Scientist: The target is S-adenosyl-L-methionine-dependent tRNA 4-demethylwyosine synthase from Euryarchaeota, possibly a single domain of it: MDSYPDNLYITLPAPTKEIYEHICNPQIKDGWSKLNESLELIQKIKTKRRILRLTLVKDFNMKGVEEYSKLIEKTNPDYIEAKAYMFVGYSRKRLEVENMPMFDDVLEFCKELEEKTGYKSIDFAKDSRVILLSRN

The starting nanobody, numbered sequentially rather than by an antibody scheme: QVQLQESGGGLVQPGGSLRLSCAASGLTDGIYRLSWYRQAPGKERELVATTTARLPYEQYADSVKGRFTISRDNAKNTVSLQMNSLKPEDTAVYYCNLLNVTADPPRDYWGQGTQVTVSS

A model of the two together, with the target as the first chain:
Amino acid sequence: MDSYPDNLYITLPAPTKEIYEHICNPQIKDGWSKLNESLELIQKIKTKRRILRLTLVKDFNMKGVEEYSKLIEKTNPDYIEAKAYMFVGYSRKRLEVENMPMFDDVLEFCKELEEKTGYKSIDFAKDSRVILLSRN
Amino acid sequence: QVQLQESGGGLVQPGGSLRLSCAASGLTDGIYRLSWYRQAPGKERELVATTTARLPYEQYADSVKGRFTISRDNAKNTVSLQMNSLKPEDTAVYYCNLLNVTADPPRDYWGQGTQVTVSS
């Protein structure tokens, strides 16, 4: 039988290093480099499905779709989950409630992703402010 | 606990039809991929059809396109597979699968399977 995982996923919080460092204020010096290594490695690991998760923050990382498209190509995921950041916990130190996107903000961002990638929106959950995309 | 129960399998003559149904209970919030897989003796489990809960986005294995139709009834938490023009090659155990894509980590749920046998 198969001895490999059914699903692998990576959370991508930003399209560029600059945005990543601004949003995440990383404690690990080489966090962006390690994230990019993981994006390349995930397509080499045997699994049934690869999922790329985008955590969207209004006015911060809901831009640079061309840069997102390059990272998506590097990852070659089966699914992209585009989800609004939720204003909770430690994120309150650097972000405001106004940085939490509404579903319509997520929808508009995903339309841009569709234009720049081969992925299409295939489902959503409005209450969770999330859209699922798949390559077709 | 998420539980899946398949039904509708059986013995049918070539050219016949069957409708499989999968009842889900215990679902949590999230985005689910709803799928049917099948496994013939000595073969690996293969995807037959998949769909989503809210948008009419369906995909099928090439071997069943035009003959099988996946559908869902969100009010009853069921997903169905209408199988027409059945062939002996369709003989397999059919499994319902739900993938909660937005769970952390993403989580698959499988039914126990229902046998479909296409024979004269």
């Amino acid at each position: 039988m198969d001895s490999y995982p059914d699903n692998l996923y990576i959370t991508l919080p930003a399209p560029t290093k600059e945005i990543y460092e601004h949003i995440c204020n990383p404690q690990i010096k080489d966090g962006w480099s390690k994230l990019n290594e993981s994006l390349e490695l995930i397509q080499k690991i045997k699994t049934k499905r690869r999922i790329l998760r985008l955590t969207l923050v209004k006015d911060f990382n809901m831009k640079g779709v061309e840069e997102y498209s390059k990272l998506i190509e590097k990852t070659n995921p089966d699914y992209i989950e585009a989800k609004a950041y939720m204003f909770v916990g430690y994120s309150r130190k650097r972000l405001e409630v106004e940085n939490m996107p509404m579903f319509d903000d997520v929808l508009e961002f995903c339309k841009e992703l569709e234009e720049k990638t081969g992925y299409k929106s295939i489902d959503f959950a409005k209450d969770s402010r999330v859209i699922l995309l798949s390559r077709n | 606990q998420v539980q899946l129960q398949e039904s509708g399998g059986g013995l049918v003559q070539p050219g016949g039809s069957l409708r499989l149904s999968c009842a889900a209970s215990g679902l949590t919030d999230g985005i689910y991929r709803l799928s049917w897989y099948r496994q013939a003796p000595g073969k690996e489990r293969e995807l037959v059809a998949t769909t989503t809960a809210r948008l009419p986005y369906e995909q099928y294995a090439d071997s069943v396109k035009g003959r099988f139709t996946i559908s869902r009834d969100n009010a009853k938490n069921t997903v169905s597979l209408q199988m027409n023009s059945l062939k002996p090659e369709d003989t397999a155990v059919y499994y319902c699968n739900l993938l909660n894509v937005t769970a952390d980590p993403p989580r698959d749920y499988w039914g126990q399977g229902t046998q479909v046998t296409v024979s004269s």

All structures and binding effects here are computed predictions, not experimental measurements.

In the first round, the binder's Leu55 goes to Tyr in CDR2 and Leu99 to Gln in CDR3. What happens?

Colleague: Predicted affinity decreases sharply. Leu55 rested against the target's Ile122, Asp123 and Phe124, and Leu99 against its Arg49. More polar replacements may suit those spots poorly, but the variant cannot be placed reliably, so the cause is uncertain.

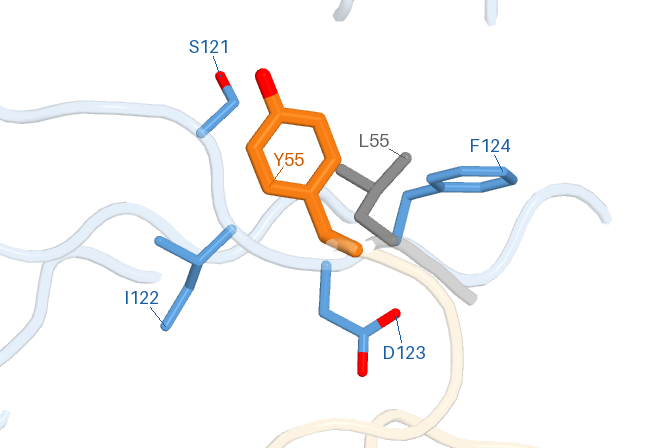
Leu55 to Tyr beside target Ser121 through Phe124, with the old side chain gray, the new one orange and target residues blue. The close-ups each come from a single predicted structure, whose polar contacts are dashed; the discussion ignores those that don't recur across predictions.

Scientist: What about Ala53 to Leu in the binder's CDR2?

Colleague: Predicted affinity hardly moves. Ala53 hydrogen-bonded to the target's Asp123 through its backbone, whereas leucine only grazes that residue. We keep the starting design.

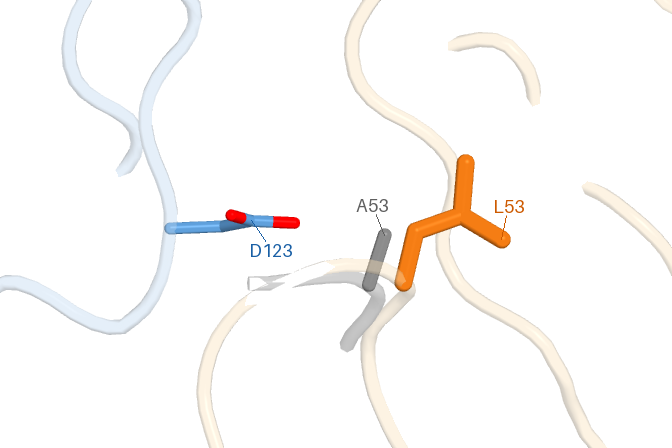
Ala53 to Leu beside target Asp123.

Scientist: And Ala53 to Ser, with Pro106 to Gly in CDR3?

Colleague: That comes out far behind in the prediction. Pro106 lay against the target's Asn7, Tyr9, Ile51 and Arg53. Glycine removes the ring and may loosen the loop, but without a trustworthy structure neither mutation can be singled out.

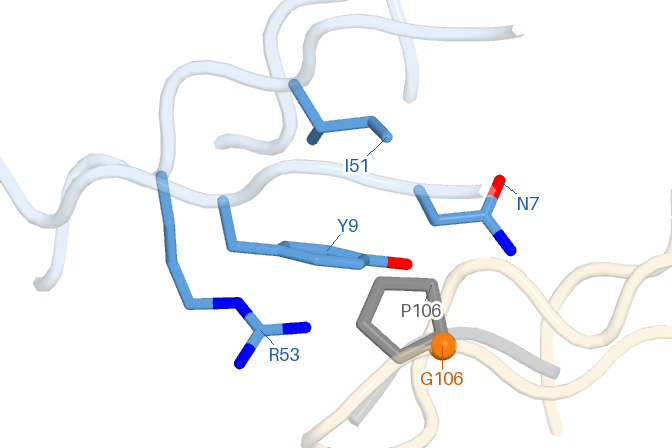
Pro106 to Gly near target Asn7, Tyr9, Ile51 and Arg53.

Scientist: How does Ile31 to Val in CDR1 fare?

Colleague: Predicted affinity increases, making this the best design so far. Valine keeps isoleucine's contacts with the target's Asp123, Phe124, Val130 and Leu132. The binder's Asp29 and Tyr32 gain hydrogen bonds to target Ser128 and Asp123, although Ala53 loses its own. The smaller side chain probably lets the loop settle better.

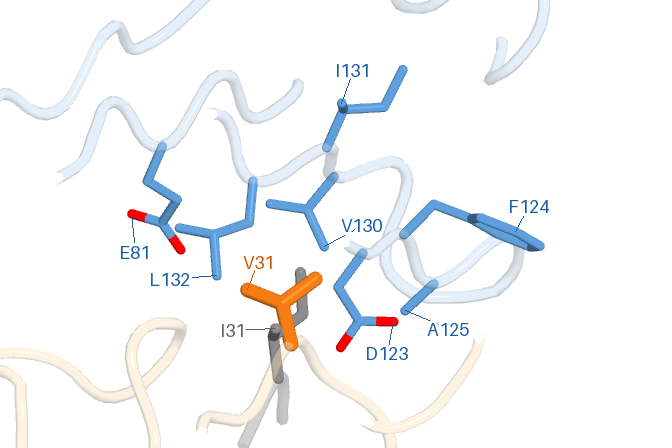
Ile31 to Val among target Asp123, Phe124, Val130 and Leu132.

Scientist: On that design, what do Gly30 to Ser in CDR1 and Pro106 to Gly do?

Colleague: The prediction is about level, so neither is kept. Ser30, like the glycine before it, only skims the target. Gly106 trades proline's packing for a backbone hydrogen bond to the target's Tyr9, so the ring seems dispensable in this setting.

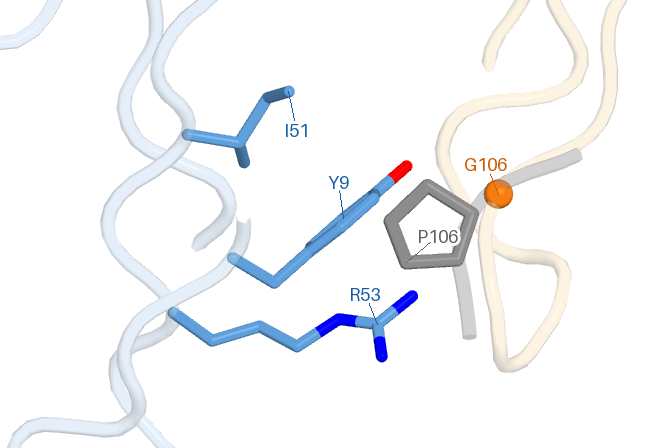
Pro106 to Gly near target Tyr9, Ile51 and Arg53.

Scientist: Suppose Arg33 goes to Asn in CDR1, with Thr52 to His and Arg54 to Tyr in CDR2.

Colleague: The modelled interaction gets much weaker, and no dependable arrangement emerges. Arg33 hydrogen-bonded to the target's Tyr79, Thr52 to its Ile122 backbone, and Arg54 formed a salt bridge with its Asp123. Lost charge pairing or crowding by the new rings could be responsible.

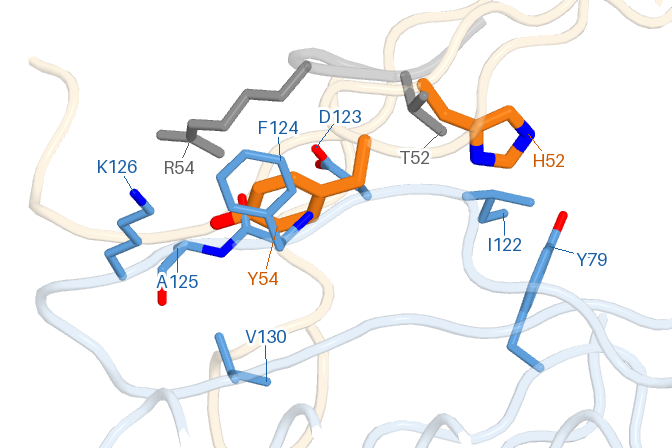
Arg54 to Tyr and Thr52 to His, overlaid on the earlier pose near target Ile122, Asp123 and Phe124.

Scientist: What does Asp104 to Gln in CDR3 do?

Colleague: It leaves predicted affinity essentially unchanged. Neutral glutamine gives up a salt bridge to the target's Arg53 and a hydrogen bond to its Tyr9, so these apparently add little overall. Asp104 stays.

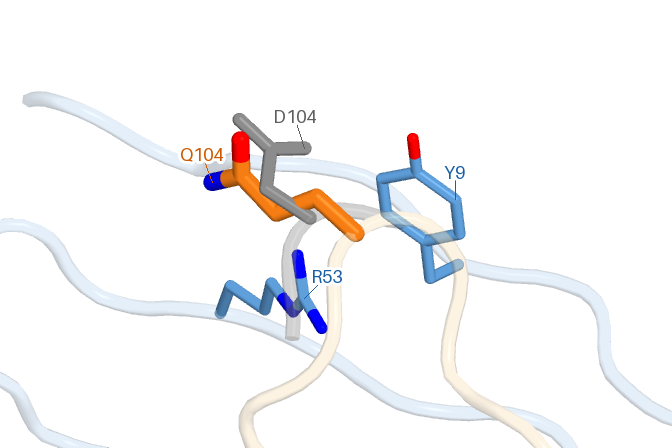
Asp104 to Gln near target Tyr9 and Arg53.

Scientist: How about Asn100 to Asp, Ala103 to Gly and Asp108 to Glu, all in CDR3?

Colleague: Together they are predicted to stabilize the complex, and all are carried forward. The longer Glu108 loses a hydrogen bond to the target's Asn7 but pairs with its Lys48 as well as Arg49. Gly103 retains the backbone bond to target Arg53, and position 100 has no lasting contact before or after. The credit cannot be divided.

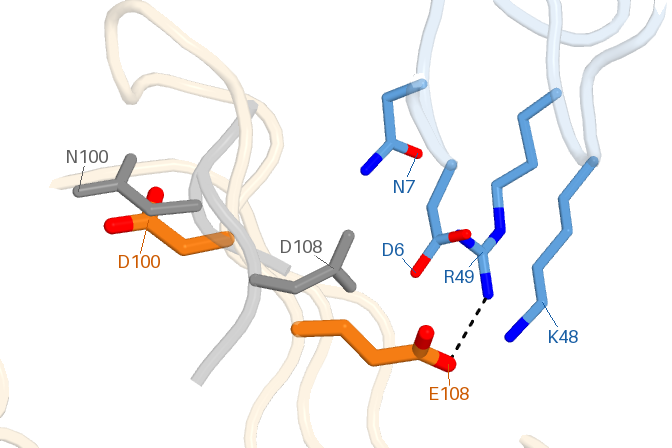
Asp108 to Glu and Asn100 to Asp, with target Asp6, Asn7, Lys48 and Arg49.

Scientist: And Thr102 to Glu in the same loop?

Colleague: The prediction shows no real difference, so threonine stays. It made only faint contact, while glutamate forms a salt bridge with the target's Lys83. Repulsion from target Glu81 may cancel that gain.

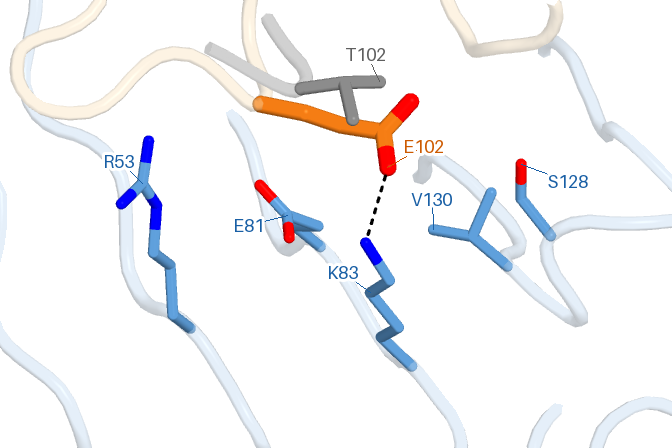
Thr102 to Glu near target Arg53, Glu81 and Lys83.

Scientist: What follows from Arg54 to Thr with Leu99 to Glu?

Colleague: Predicted affinity falls steeply. The binder shifts, and although Glu99 forms a salt bridge with the target's Arg49, Thr54 lacks arginine's contacts with target Phe124 and Ala125. CDR1 also loses hydrogen bonds to target Ser128, Asp123 and Tyr79. The new charge pairing seems a poor trade for the old fit.

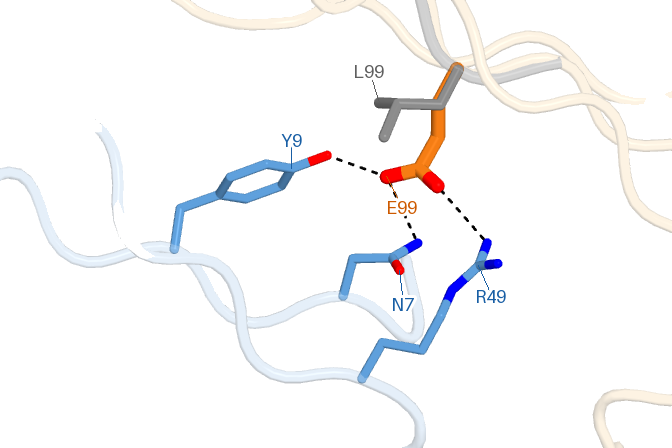
Leu99 to Glu near target Asn7, Tyr9 and Arg49, with the old binder overlaid on the new pose.

Scientist: What if Val31 goes back to Ile and Gly103 back to Ala?

Colleague: The pair is predicted to destabilize the complex considerably. Ala103 keeps the backbone bond to the target's Arg53, and Ile31 even adds contact with its Ile131, but binder Tyr32 loses its bond to target Asp123. That fits the earlier preference for valine, though alanine may contribute too.

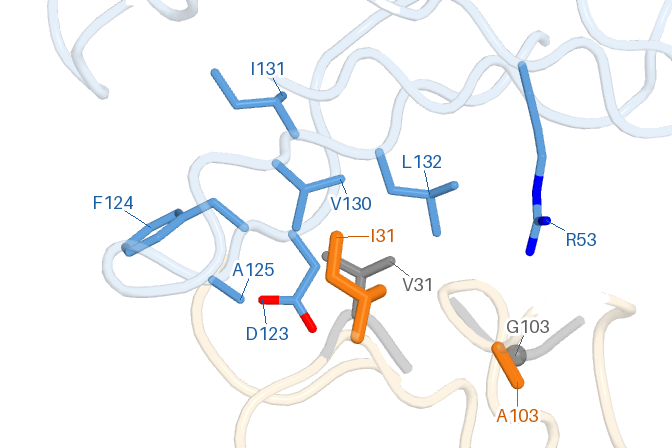
Val31 to Ile and Gly103 to Ala, with target Arg53, Asp123, Ile131 and Leu132.

Scientist: How do Val31 to Tyr, Thr52 to Asn and Val101 to Ser in CDR3 compare?

Colleague: They land far behind in the prediction, with no credible placement. Tyrosine may be too large for Val31's niche, and serine would give up Val101's nonpolar contact with the target's Ile51 and Leu132. Asparagine might also disturb the bond to target Ile122.

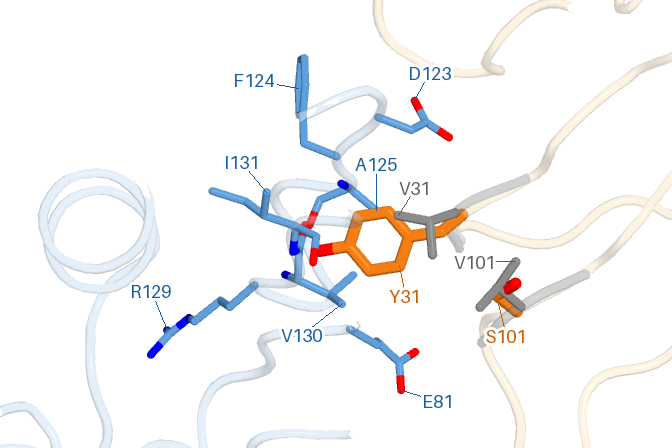
Val31 to Tyr and Val101 to Ser, overlaid on the earlier pose near target Glu81, Phe124 and Val130.

Scientist: And Asp29 to Phe with Val31 to Ala, both in CDR1?

Colleague: The modelled interaction weakens greatly. Phenylalanine cannot reproduce Asp29's side-chain hydrogen bonding at the target's Ser128, and alanine may underfill the space by its Val130 and Leu132. The structure is too uncertain to confirm either idea.

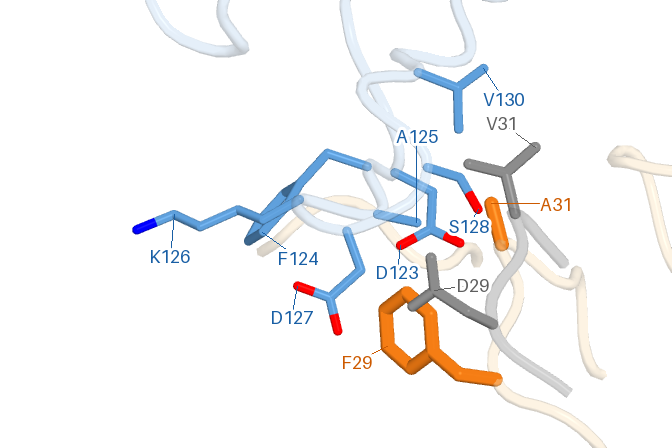
Val31 to Ala and Asp29 to Phe, overlaid on the earlier pose near target Phe124, Asp127, Ser128 and Val130.

Scientist: What about Arg33 to Leu with Thr52 to Ser?

Colleague: This pair comes out ahead in the prediction and becomes the best design so far. Leu33 drops arginine's hydrogen bond to the target's Tyr79 but nestles against Tyr79 and Leu132, a largely nonpolar patch. Ser52 keeps the bond to the target's Ile122 backbone. The binder's Tyr57 now hydrogen-bonds to Tyr79, and its Leu55 pairs backbones with Ile122. These gains seem to outweigh some lost CDR3 contacts, including the salt bridge to target Lys48, though neither mutation is tested alone.

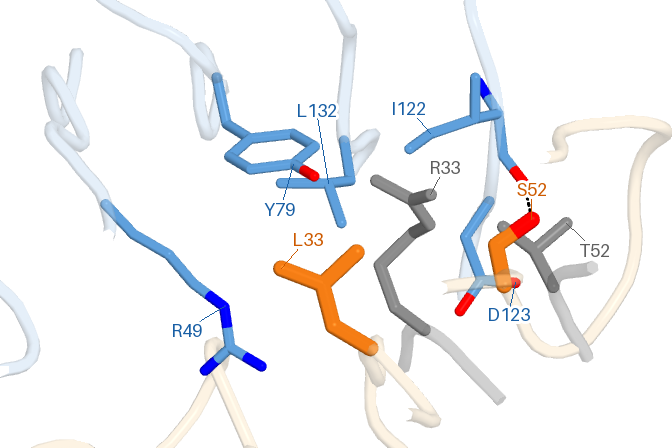
Arg33 to Leu and Thr52 to Ser near target Tyr79, Ile122 and Leu132.

Scientist: From there, what do Asp29 to Leu and Leu55 to Asn do?

Colleague: Predicted affinity decreases. Leu29 loses the hydrogen bonds to the target's Ser128, and Asn55 lets go of the strand from Ser121 to Phe124. Swapping polar and nonpolar character plausibly hurts at both sites.

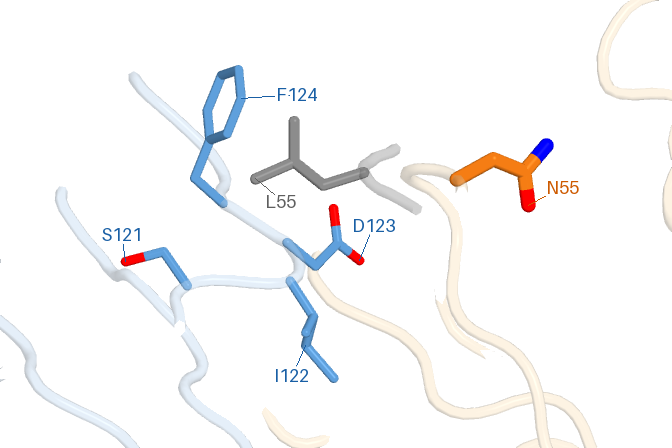
Leu55 to Asn beside target Ser121 through Phe124.

Scientist: Does Thr50 to Met in CDR2 change anything?

Colleague: The modelled interaction holds about steady. Both side chains merely brush the target's Tyr79, and gains and losses elsewhere appear to balance. Threonine remains.

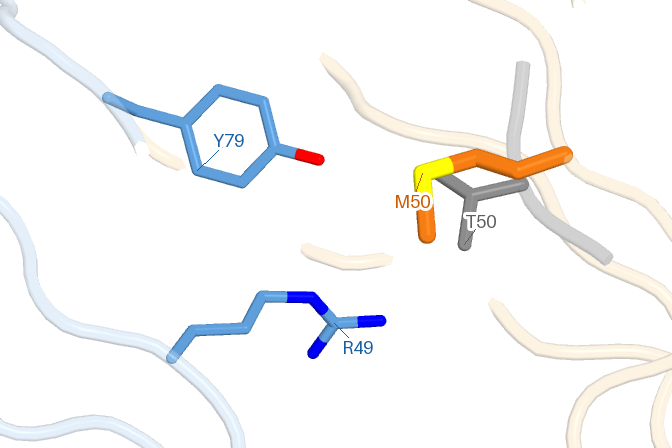
Thr50 to Met near target Arg49 and Tyr79.

Scientist: And Ala53 to Lys?

Colleague: Predicted affinity is much the same, so it is not adopted. Despite its positive charge, lysine forms no salt bridge with the target's Asp123 and, like alanine, scarcely meets it.

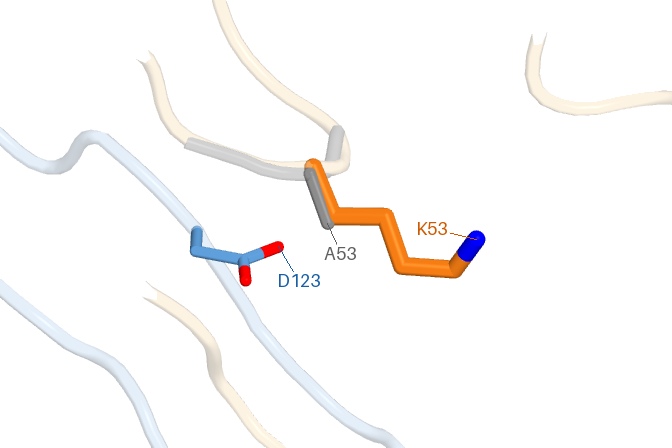
Ala53 to Lys beside target Asp123.

Scientist: What happens with Tyr57 to Asn in CDR2?

Colleague: The modelled interaction gets weaker. Tyrosine hydrogen-bonded to the target's Tyr79 and lay across its Tyr79, Ile122 and Ser134. Asparagine still touches Ile122 and bonds to the target's Asn136 backbone, but apparently cannot replace the ring and its hydroxyl.

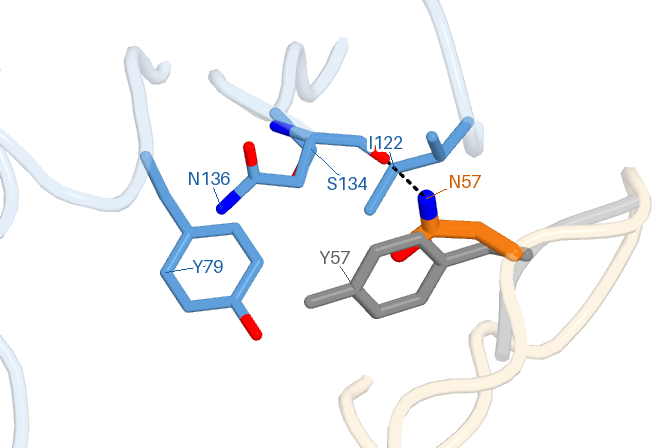
Tyr57 to Asn near target Tyr79, Ile122, Ser134 and Asn136.

Scientist: Which design is best overall?

Colleague: The one carrying Ile31 to Val, Arg33 to Leu, Thr52 to Ser, Asn100 to Asp, Ala103 to Gly and Asp108 to Glu. It is far ahead of the start in the prediction, with a confidently modelled interface: QVQLQESGGGLVQPGGSLRLSCAASGLTDGVYLLSWYRQAPGKERELVATTSARLPYEQYADSVKGRFTISRDNAKNTVSLQMNSLKPEDTAVYYCNLLDVTGDPPREYWGQGTQVTVSS

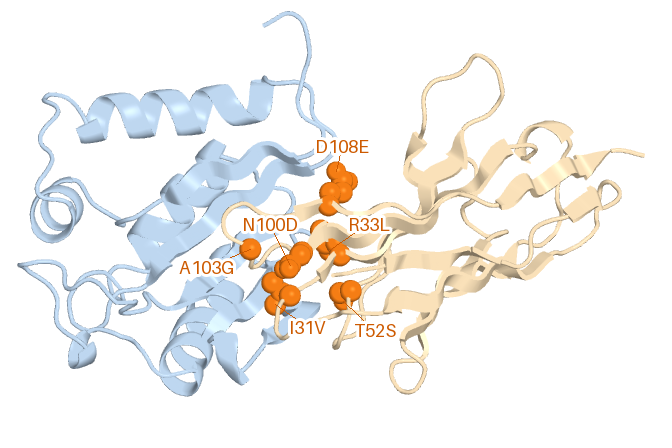
The final complex, with the target pale blue, the binder pale orange and side chains that differ from the start as orange spheres.

Scientist: So what does this target want from a binder?

Colleague: The predictions favor closely fitting nonpolar side chains on its strands: binder Val31 by target Phe124, Val130 and Leu132, Leu33 by Tyr79, Leu55 along Ser121 to Phe124, and Val101 by Ile51. Binder Tyr57 supplies both a ring and a hydrogen bond at target Tyr79.

Around these, they favor binder Asp29 at target Ser128, a small hydroxyl at position 52 for the Ile122 backbone, and Arg54 at Asp123. In CDR3, binder Leu99 and acidic Glu108 meet target Arg49, and Gly103 bonds to Arg53. Much of this evidence comes from combined mutations.

The predictions argue against going larger than valine at binder position 31 or shrinking Tyr57 to asparagine, and, less certainly, against polar replacements for Leu55, Leu99 or Val101 and removing Asp29 or Arg54. Extra bulk at binder positions 50 and 53, or an added salt bridge at 102, brings no predicted benefit.